Variants of a nanobody against a bacterial HAD family hydrolase

The target, a bacterial HAD family hydrolase: MIEIEIPGRGRLRLAHLVLDVNGTVAVDGVLVDGVAERIETLRERIAVHWVTADTHGRQSALDDQLGIRAVRIEPGREREQKANLVRQMGGETVCYIGNGANDAAALAAAGLGIAVLGTEGVALEALTAADLLAPSICDALDLLLRPARLVATLRR

The starting nanobody, numbered sequentially along its chain: EVQLVESGGGVVQPGGSLRLSCAASGFTFSRFALYWYRQAAGIERELIARIFDDGDTDYVDSVKGRFTISRDNSENTMYLQMNSLRAEDTGLYYCAKKLLRSGQPPLVIWGQGTLVTVSS

This is the structural model for those sequences.
Amino acid sequence: MIEIEIPGRGRLRLAHLVLDVNGTVAVDGVLVDGVAERIETLRERIAVHWVTADTHGRQSALDDQLGIRAVRIEPGREREQKANLVRQMGGETVCYIGNGANDAAALAAAGLGIAVLGTEGVALEALTAADLLAPSICDALDLLLRPARLVATLRR
Amino acid sequence: EVQLVESGGGVVQPGGSLRLSCAASGFTFSRFALYWYRQAAGIERELIARIFDDGDTDYVDSVKGRFTISRDNSENTMYLQMNSLRAEDTGLYYCAKKLLRSGQPPLVIWGQGTLVTVSS
Repeated sequence: MIEIEIPGRGRLRLAHLVLDVNGTVAVDGVLVDGVAERIETLRERIAVHWVTADTHGRQSALDDQLGIRAVRIEPGREREQKANLVRQMGGETVCYIGNGANDAAALAAAGLGIAVLGTEGVALEALTAADLLAPSICDALDLLLRPARLVATLRR
Repeated sequence: EVQLVESGGGVVQPGGSLRLSCAASGFTFSRFALYWYRQAAGIERELIARIFDDGDTDYVDSVKGRFTISRDNSENTMYLQMNSLRAEDTGLYYCAKKLLRSGQPPLVIWGQGTLVTVSS
């Protein structure tokens, strides 16, 4: 559990971190540099989940490398499936990180939605649905590792 | 410091059963996947079973239906129930945890191993 008091906004109690795989944490089936170490540190404190549309072989290799079985969703209805997953986990206790248009509903449903710019850009829908934008996935994860930065950004 | 300690190995007749244990410390046990490997004489260690933090499991074909991996998060212990043992199951059995690193293969943290001998 990561607990954060944000003046003027209230208290966040984060039990779940949900990560969109494609374009956010991995490129071409390979983790973005710096992600592995941050995830290893965060998973001592919160449950970490991957979300992906089922693709051949490459996701299984990532699952094995990470030791986390990805939540596989069916192609074609990704937006609603991602949002439903967040709601089923309790919504308000979820931090969701993503960059795509099909992440927008999940970003909005989460207690903390972080859009990530990254090298592939960020969909405008994701940006507008999120609570904040981070320049990279490592910067987004660092907000959770160093919550004072998150407080400074979100306080009113 | 991460520590993994296997126990439960021994000598057993073909068709017999053994239960291996792996006691773990130095990390939040319930949050990580754990692995059983085995090593027969003269060959490299092979993954035989894994259990994810959510309890989901995978096995190699040679042990499917005969071996069952499980975990007890309240005891920080992983188990391998081995049934219908065969001579080819003889070897050192290791529990393992992986430590992820960027740009490199995961570092594997090994226990000391426990010997299983299936002899006719």

All structures and binding effects described here were computed, and none was measured.

1. The first swap, T57G, removed a CDR2 side chain that had no stable contact with the target. When it was introduced, predicted binding held steady. Glycine made no contact either, and although the binder's P106 slipped off target Q65, the threonine seemed to contribute little. The starting design remained the parent sequence.

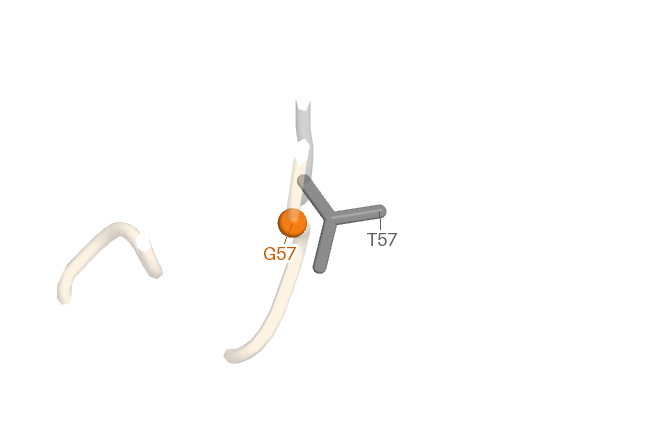
T57G is shown with the old side chain in gray and the new residue in orange, with no target residue (blue in other close-ups) near enough to draw. These views use one predicted model apiece and draw its polar contacts as dashes; only those that persist from model to model count as bonds in the text.

2. P106H replaced the CDR3 proline that rested against target Q65. Computed affinity following the swap turned out about the same. Histidine only grazed Q65, suggesting that this packing was dispensable. The swap was not kept.

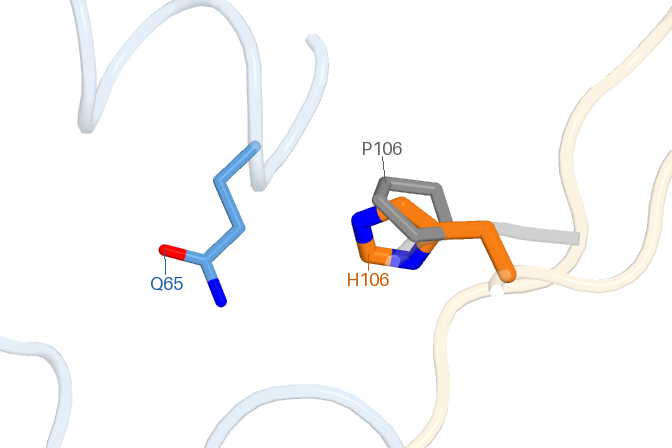
P106H is shown beside target Q65.

3. In CDR2, F52D replaced a ring that lay across target G67, I68 and R69. In the model, this left the binder about as sticky as before. Aspartate kept only R69 of the three but formed a salt bridge with it, which may have offset the lost packing. The parent sequence stood.

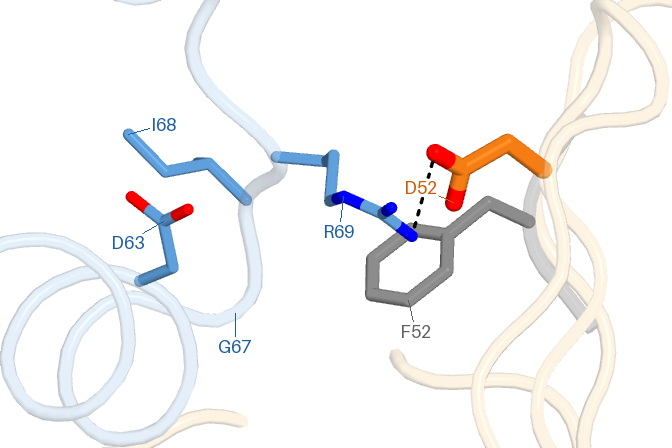
F52D is shown with target D63, G67, I68 and R69.

4. L99V/L100V shortened two CDR3 leucines: L99 had touched target E40, and L100 target A36, E40, Q65 and L66. The double swap greatly boosted predicted affinity. V99 hardly reached E40, while V100 kept only Q65 and L66. These reduced contacts did not explain the gain, and neither swap could be credited alone. This variant became the parent sequence.

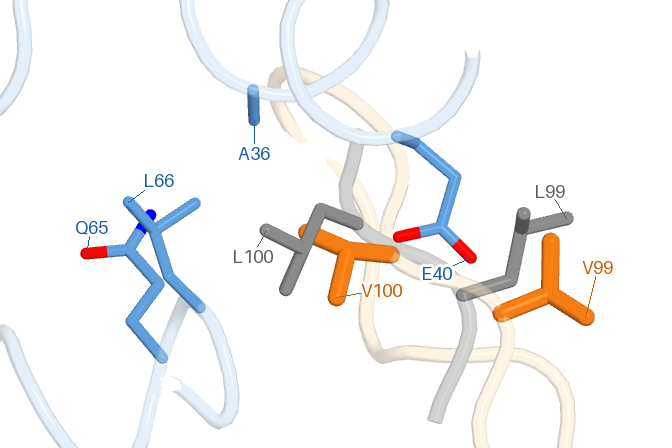
L99V/L100V is shown with target A36, E40, Q65 and L66.

5. F32Y added a hydroxyl to the CDR1 ring that sat against R43 and E44 on a target helix. With it in place, modelled binding was far looser. Tyrosine kept both contacts and hydrogen-bonded to E44, but the binder's T28 lost its packing against E44 and its bond to that residue's backbone. Accommodating the hydroxyl may have disturbed the loop's fit, and F32 stayed.

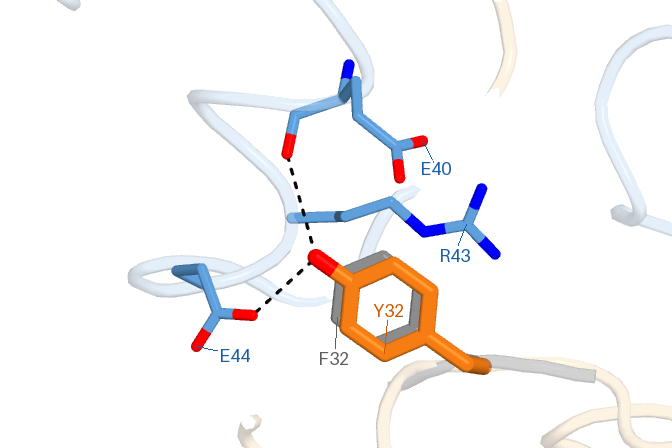
F32Y is shown with target E40, R43 and E44.

6. K97H changed a CDR3 lysine that formed a salt bridge with target E40 in the parent sequence. Predicted affinity after the swap came out lower. Histidine, shorter and mostly uncharged, found no lasting partner. Losing the bridge probably outweighed a new hydrogen bond from the binder's V100 backbone to E40, and K97 was retained.

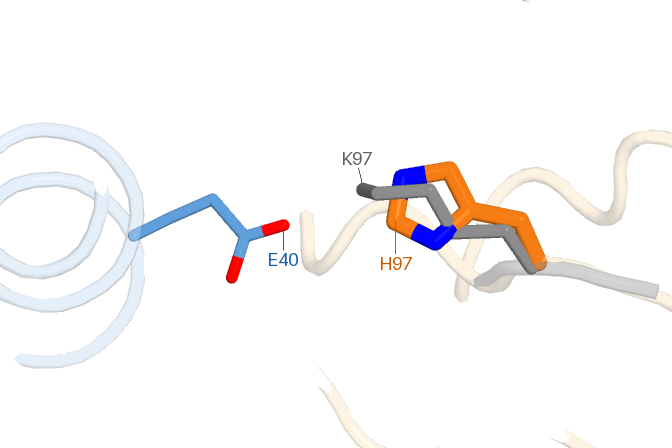
K97H is shown beside target E40.

7. F52H put an imidazole in place of the phenyl ring covering target G67, I68 and R69. This rendered the modelled binder much less sticky. Histidine touched and hydrogen-bonded to R69 alone, and the binder's A33 lost target G67. Unlike aspartate in the earlier background, it gained no salt bridge in return, which may explain the difference. The parent sequence kept F52.

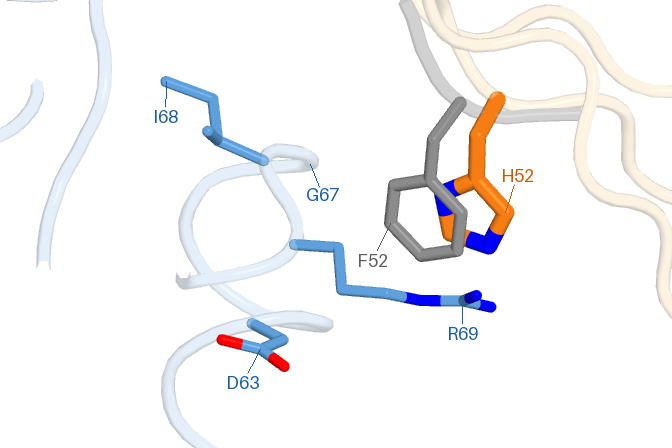
F52H is shown with target D63, G67, I68 and R69.

8. D54W/D56Y exchanged two CDR2 aspartates for aromatics; D54 had only brushed target R69, while D56 had formed a salt bridge with it. The pair severely compromised predicted affinity. W54 made no steady contact, Y56 leaned on R69, and the binder's D58 also lost its bridge to that arginine. Leaving R69 without an acidic partner was a plausible cause, though the two swaps could not be separated. Neither was carried forward.

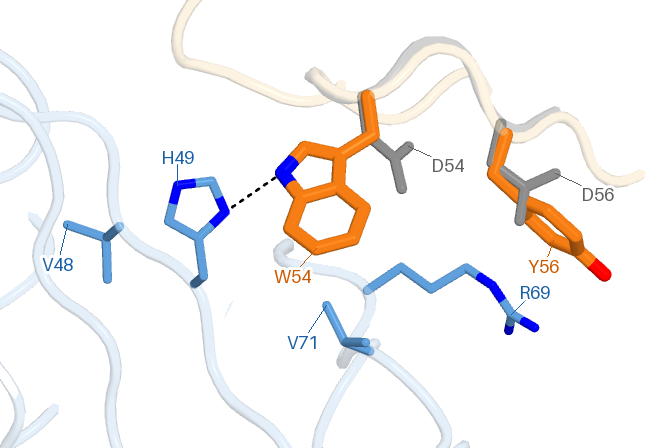
D54W/D56Y is shown with target V48, H49, R69 and V71.

9. F32R placed a long, positive side chain where the binder's phenylalanine had met target R43 and E44. Once it was introduced, the prediction was for far looser binding. The model gave no reliable placement, so new contacts could not be read. Loss of the ring and repulsion from R43 were both possible reasons. The variant was dropped.

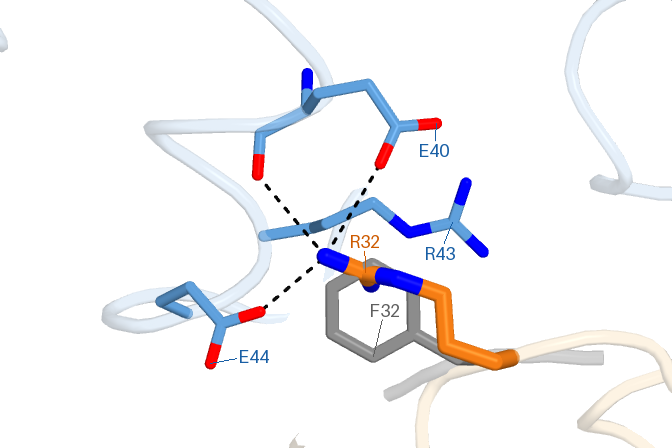
F32R is shown with target E40, R43 and E44.

10. D56K reversed the charge of the CDR2 aspartate paired with target R69. Computed affinity following the reversal turned out higher. Lysine lay against R69 despite their like charges, and the binder's D54 took up a salt bridge with the arginine as D58 lost its own. In CDR1, R31 gained a hydrogen bond to the backbone of target R43. The benefit may have come from these rearrangements more than from the lysine's own contact. This variant became the parent sequence.

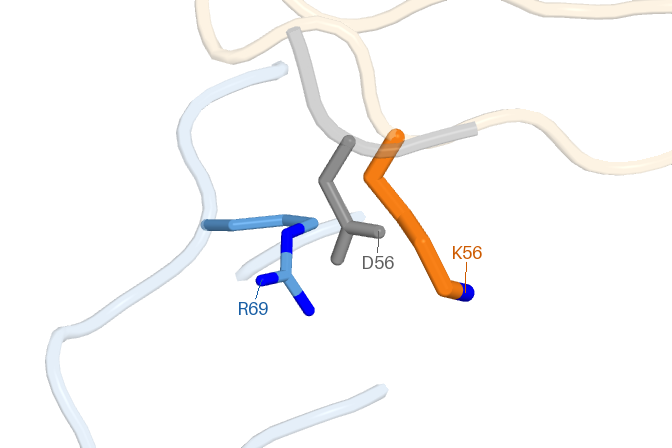
D56K is shown beside target R69.

11. F32Q/D54W altered two binder loops, removing the ring against target R43 and E44 and the aspartate now bridged to target R69. Together the swaps made the binder far less sticky in the prediction. Neither new residue could be placed with confidence. Either loss could have been responsible, and the parent sequence was unchanged.

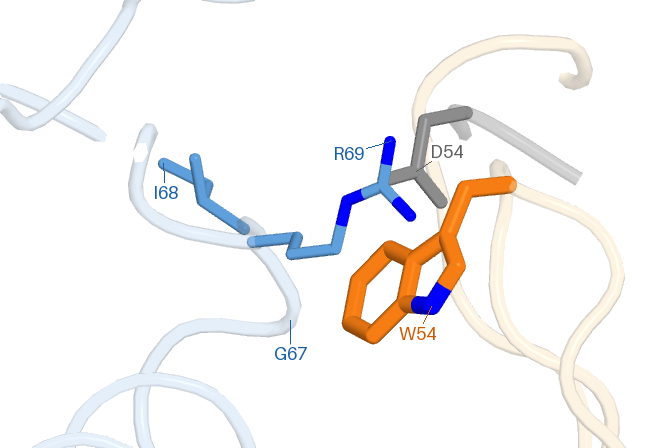
The D54W swap is shown with target G67, I68 and R69.

12. F32H substituted a smaller, polar ring for the CDR1 phenylalanine on target R43 and E44. The swap sharply reduced predicted affinity. Histidine hydrogen-bonded to both residues but packed only against R43. Polar bonds apparently could not replace a nonpolar face lying along these side chains, and the variant was set aside.

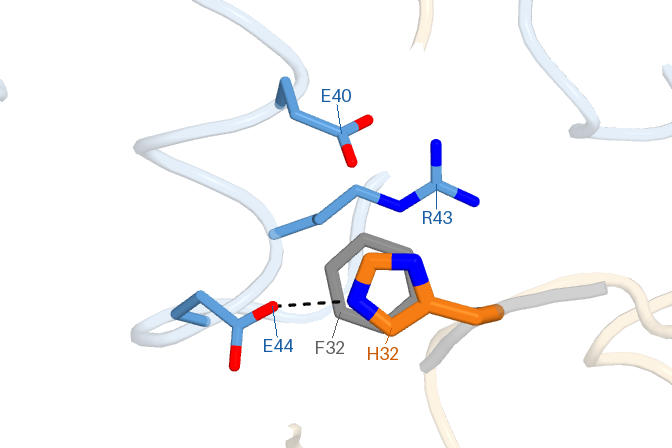
F32H is shown with target E40, R43 and E44.

13. F32Y came up again, now with K56 in the parent sequence and F32 still against target R43 and E44. When it went in, modelled binding loosened greatly. Tyrosine again kept the packing and bonded to E44, and the binder's T28 again lost its bond to the E44 backbone. The binder's R31 gained one there, but gave up packing on R43 and its bond to the backbone of target I46. The hydroxyl seemed to unsettle CDR1 in both backgrounds, and F32 remained.

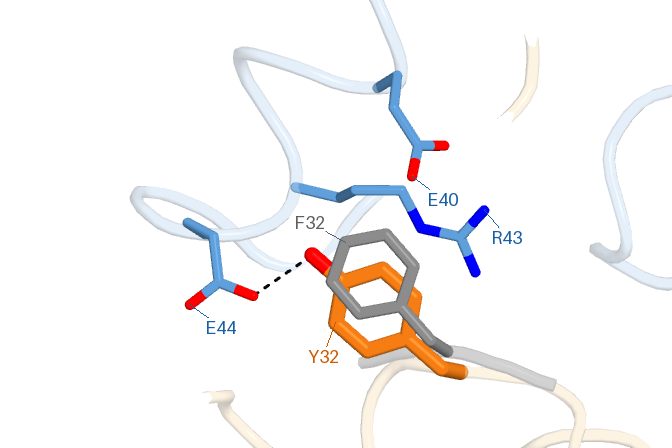
F32Y is shown alongside target E40, R43 and E44.

14. D54N neutralized the CDR2 aspartate that both touched target R69 and formed a salt bridge with it. Expected affinity after this swap was lower. Asparagine, nearly the same size, scarcely contacted R69, and no other contacts changed. That pointed to the charge as the useful feature, and D54 was kept.

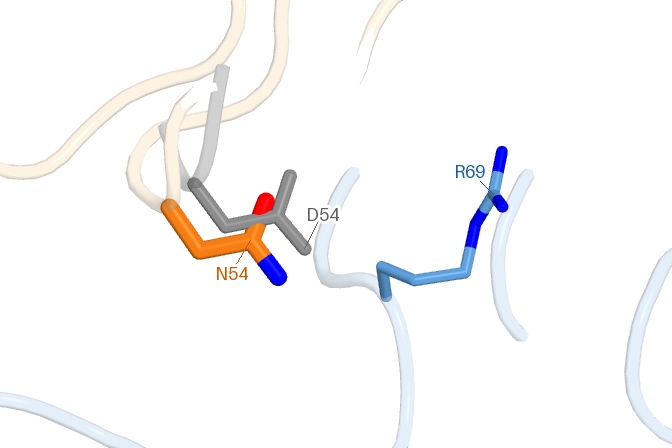
D54N is shown beside target R69.

15. V100F enlarged the CDR3 valine that sat on target Q65 and L66. The swap raised predicted affinity. Phenylalanine held both contacts and extended to target E40 and G67, while the binder's S102 gained packing against target D33. The broad ring probably covered the surface between the two helices more fully, outweighing the loss of a bond from binder R31 to the backbone of target R43. This swap was carried forward.

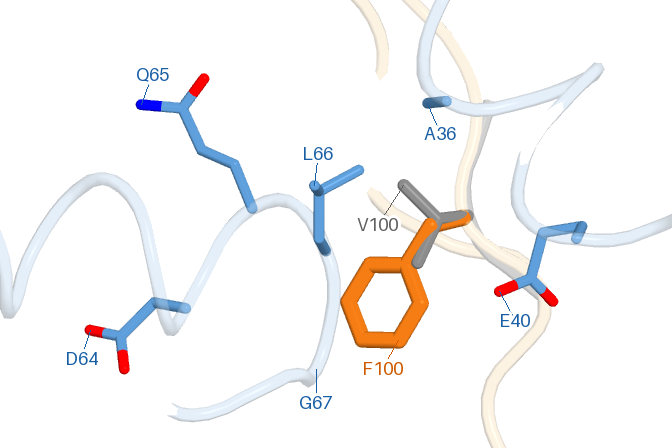
V100F is shown with target A36, E40, D64, Q65, L66 and G67.

The best design differed from the start by D56K/L99V/L100F. It was predicted to bind far better, and its interface was modelled with confidence.

Its sequence: EVQLVESGGGVVQPGGSLRLSCAASGFTFSRFALYWYRQAAGIERELIARIFDDGKTDYVDSVKGRFTISRDNSENTMYLQMNSLRAEDTGLYYCAKKVFRSGQPPLVIWGQGTLVTVSS

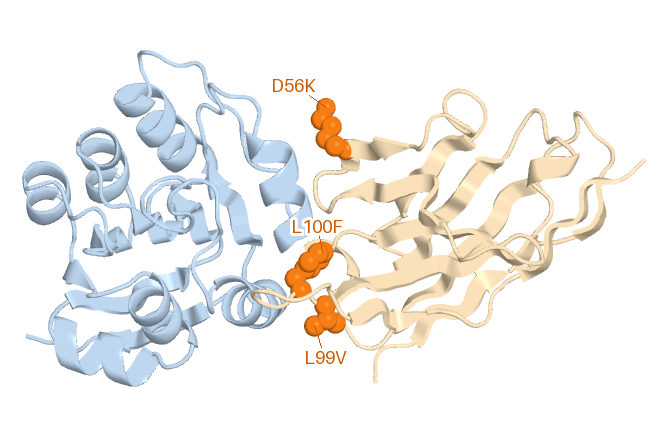
The final complex is shown with the target in pale blue, the binder in pale orange and the side chains that differ from the start as orange spheres.

Against the target helix bearing R43 and E44, the predictions favored a plain phenyl ring at binder position 32, supported by hydrogen bonds from T28 and R31. Every more polar replacement fared much worse, even those that added hydrogen bonds.

Along the target's G67 to R69 loop, they favored F52 for packing and an acidic partner for R69. Aspartate was tolerated at 52 in the starting background, whereas histidine later was not. The best arrangement paired D54 with R69 and had lysine at 56, while binder R50 bridged to target D64. Neutralizing D54, or making both 54 and 56 aromatic, was disfavored.

In CDR3, the predictions favored lysine over histidine at 97 and a broad hydrophobic ring at 100, reaching from target E40 to Q65, L66 and G67. These came with valine at 99, never tested alone, and with S102 hydrogen-bonded to target G34 and E37.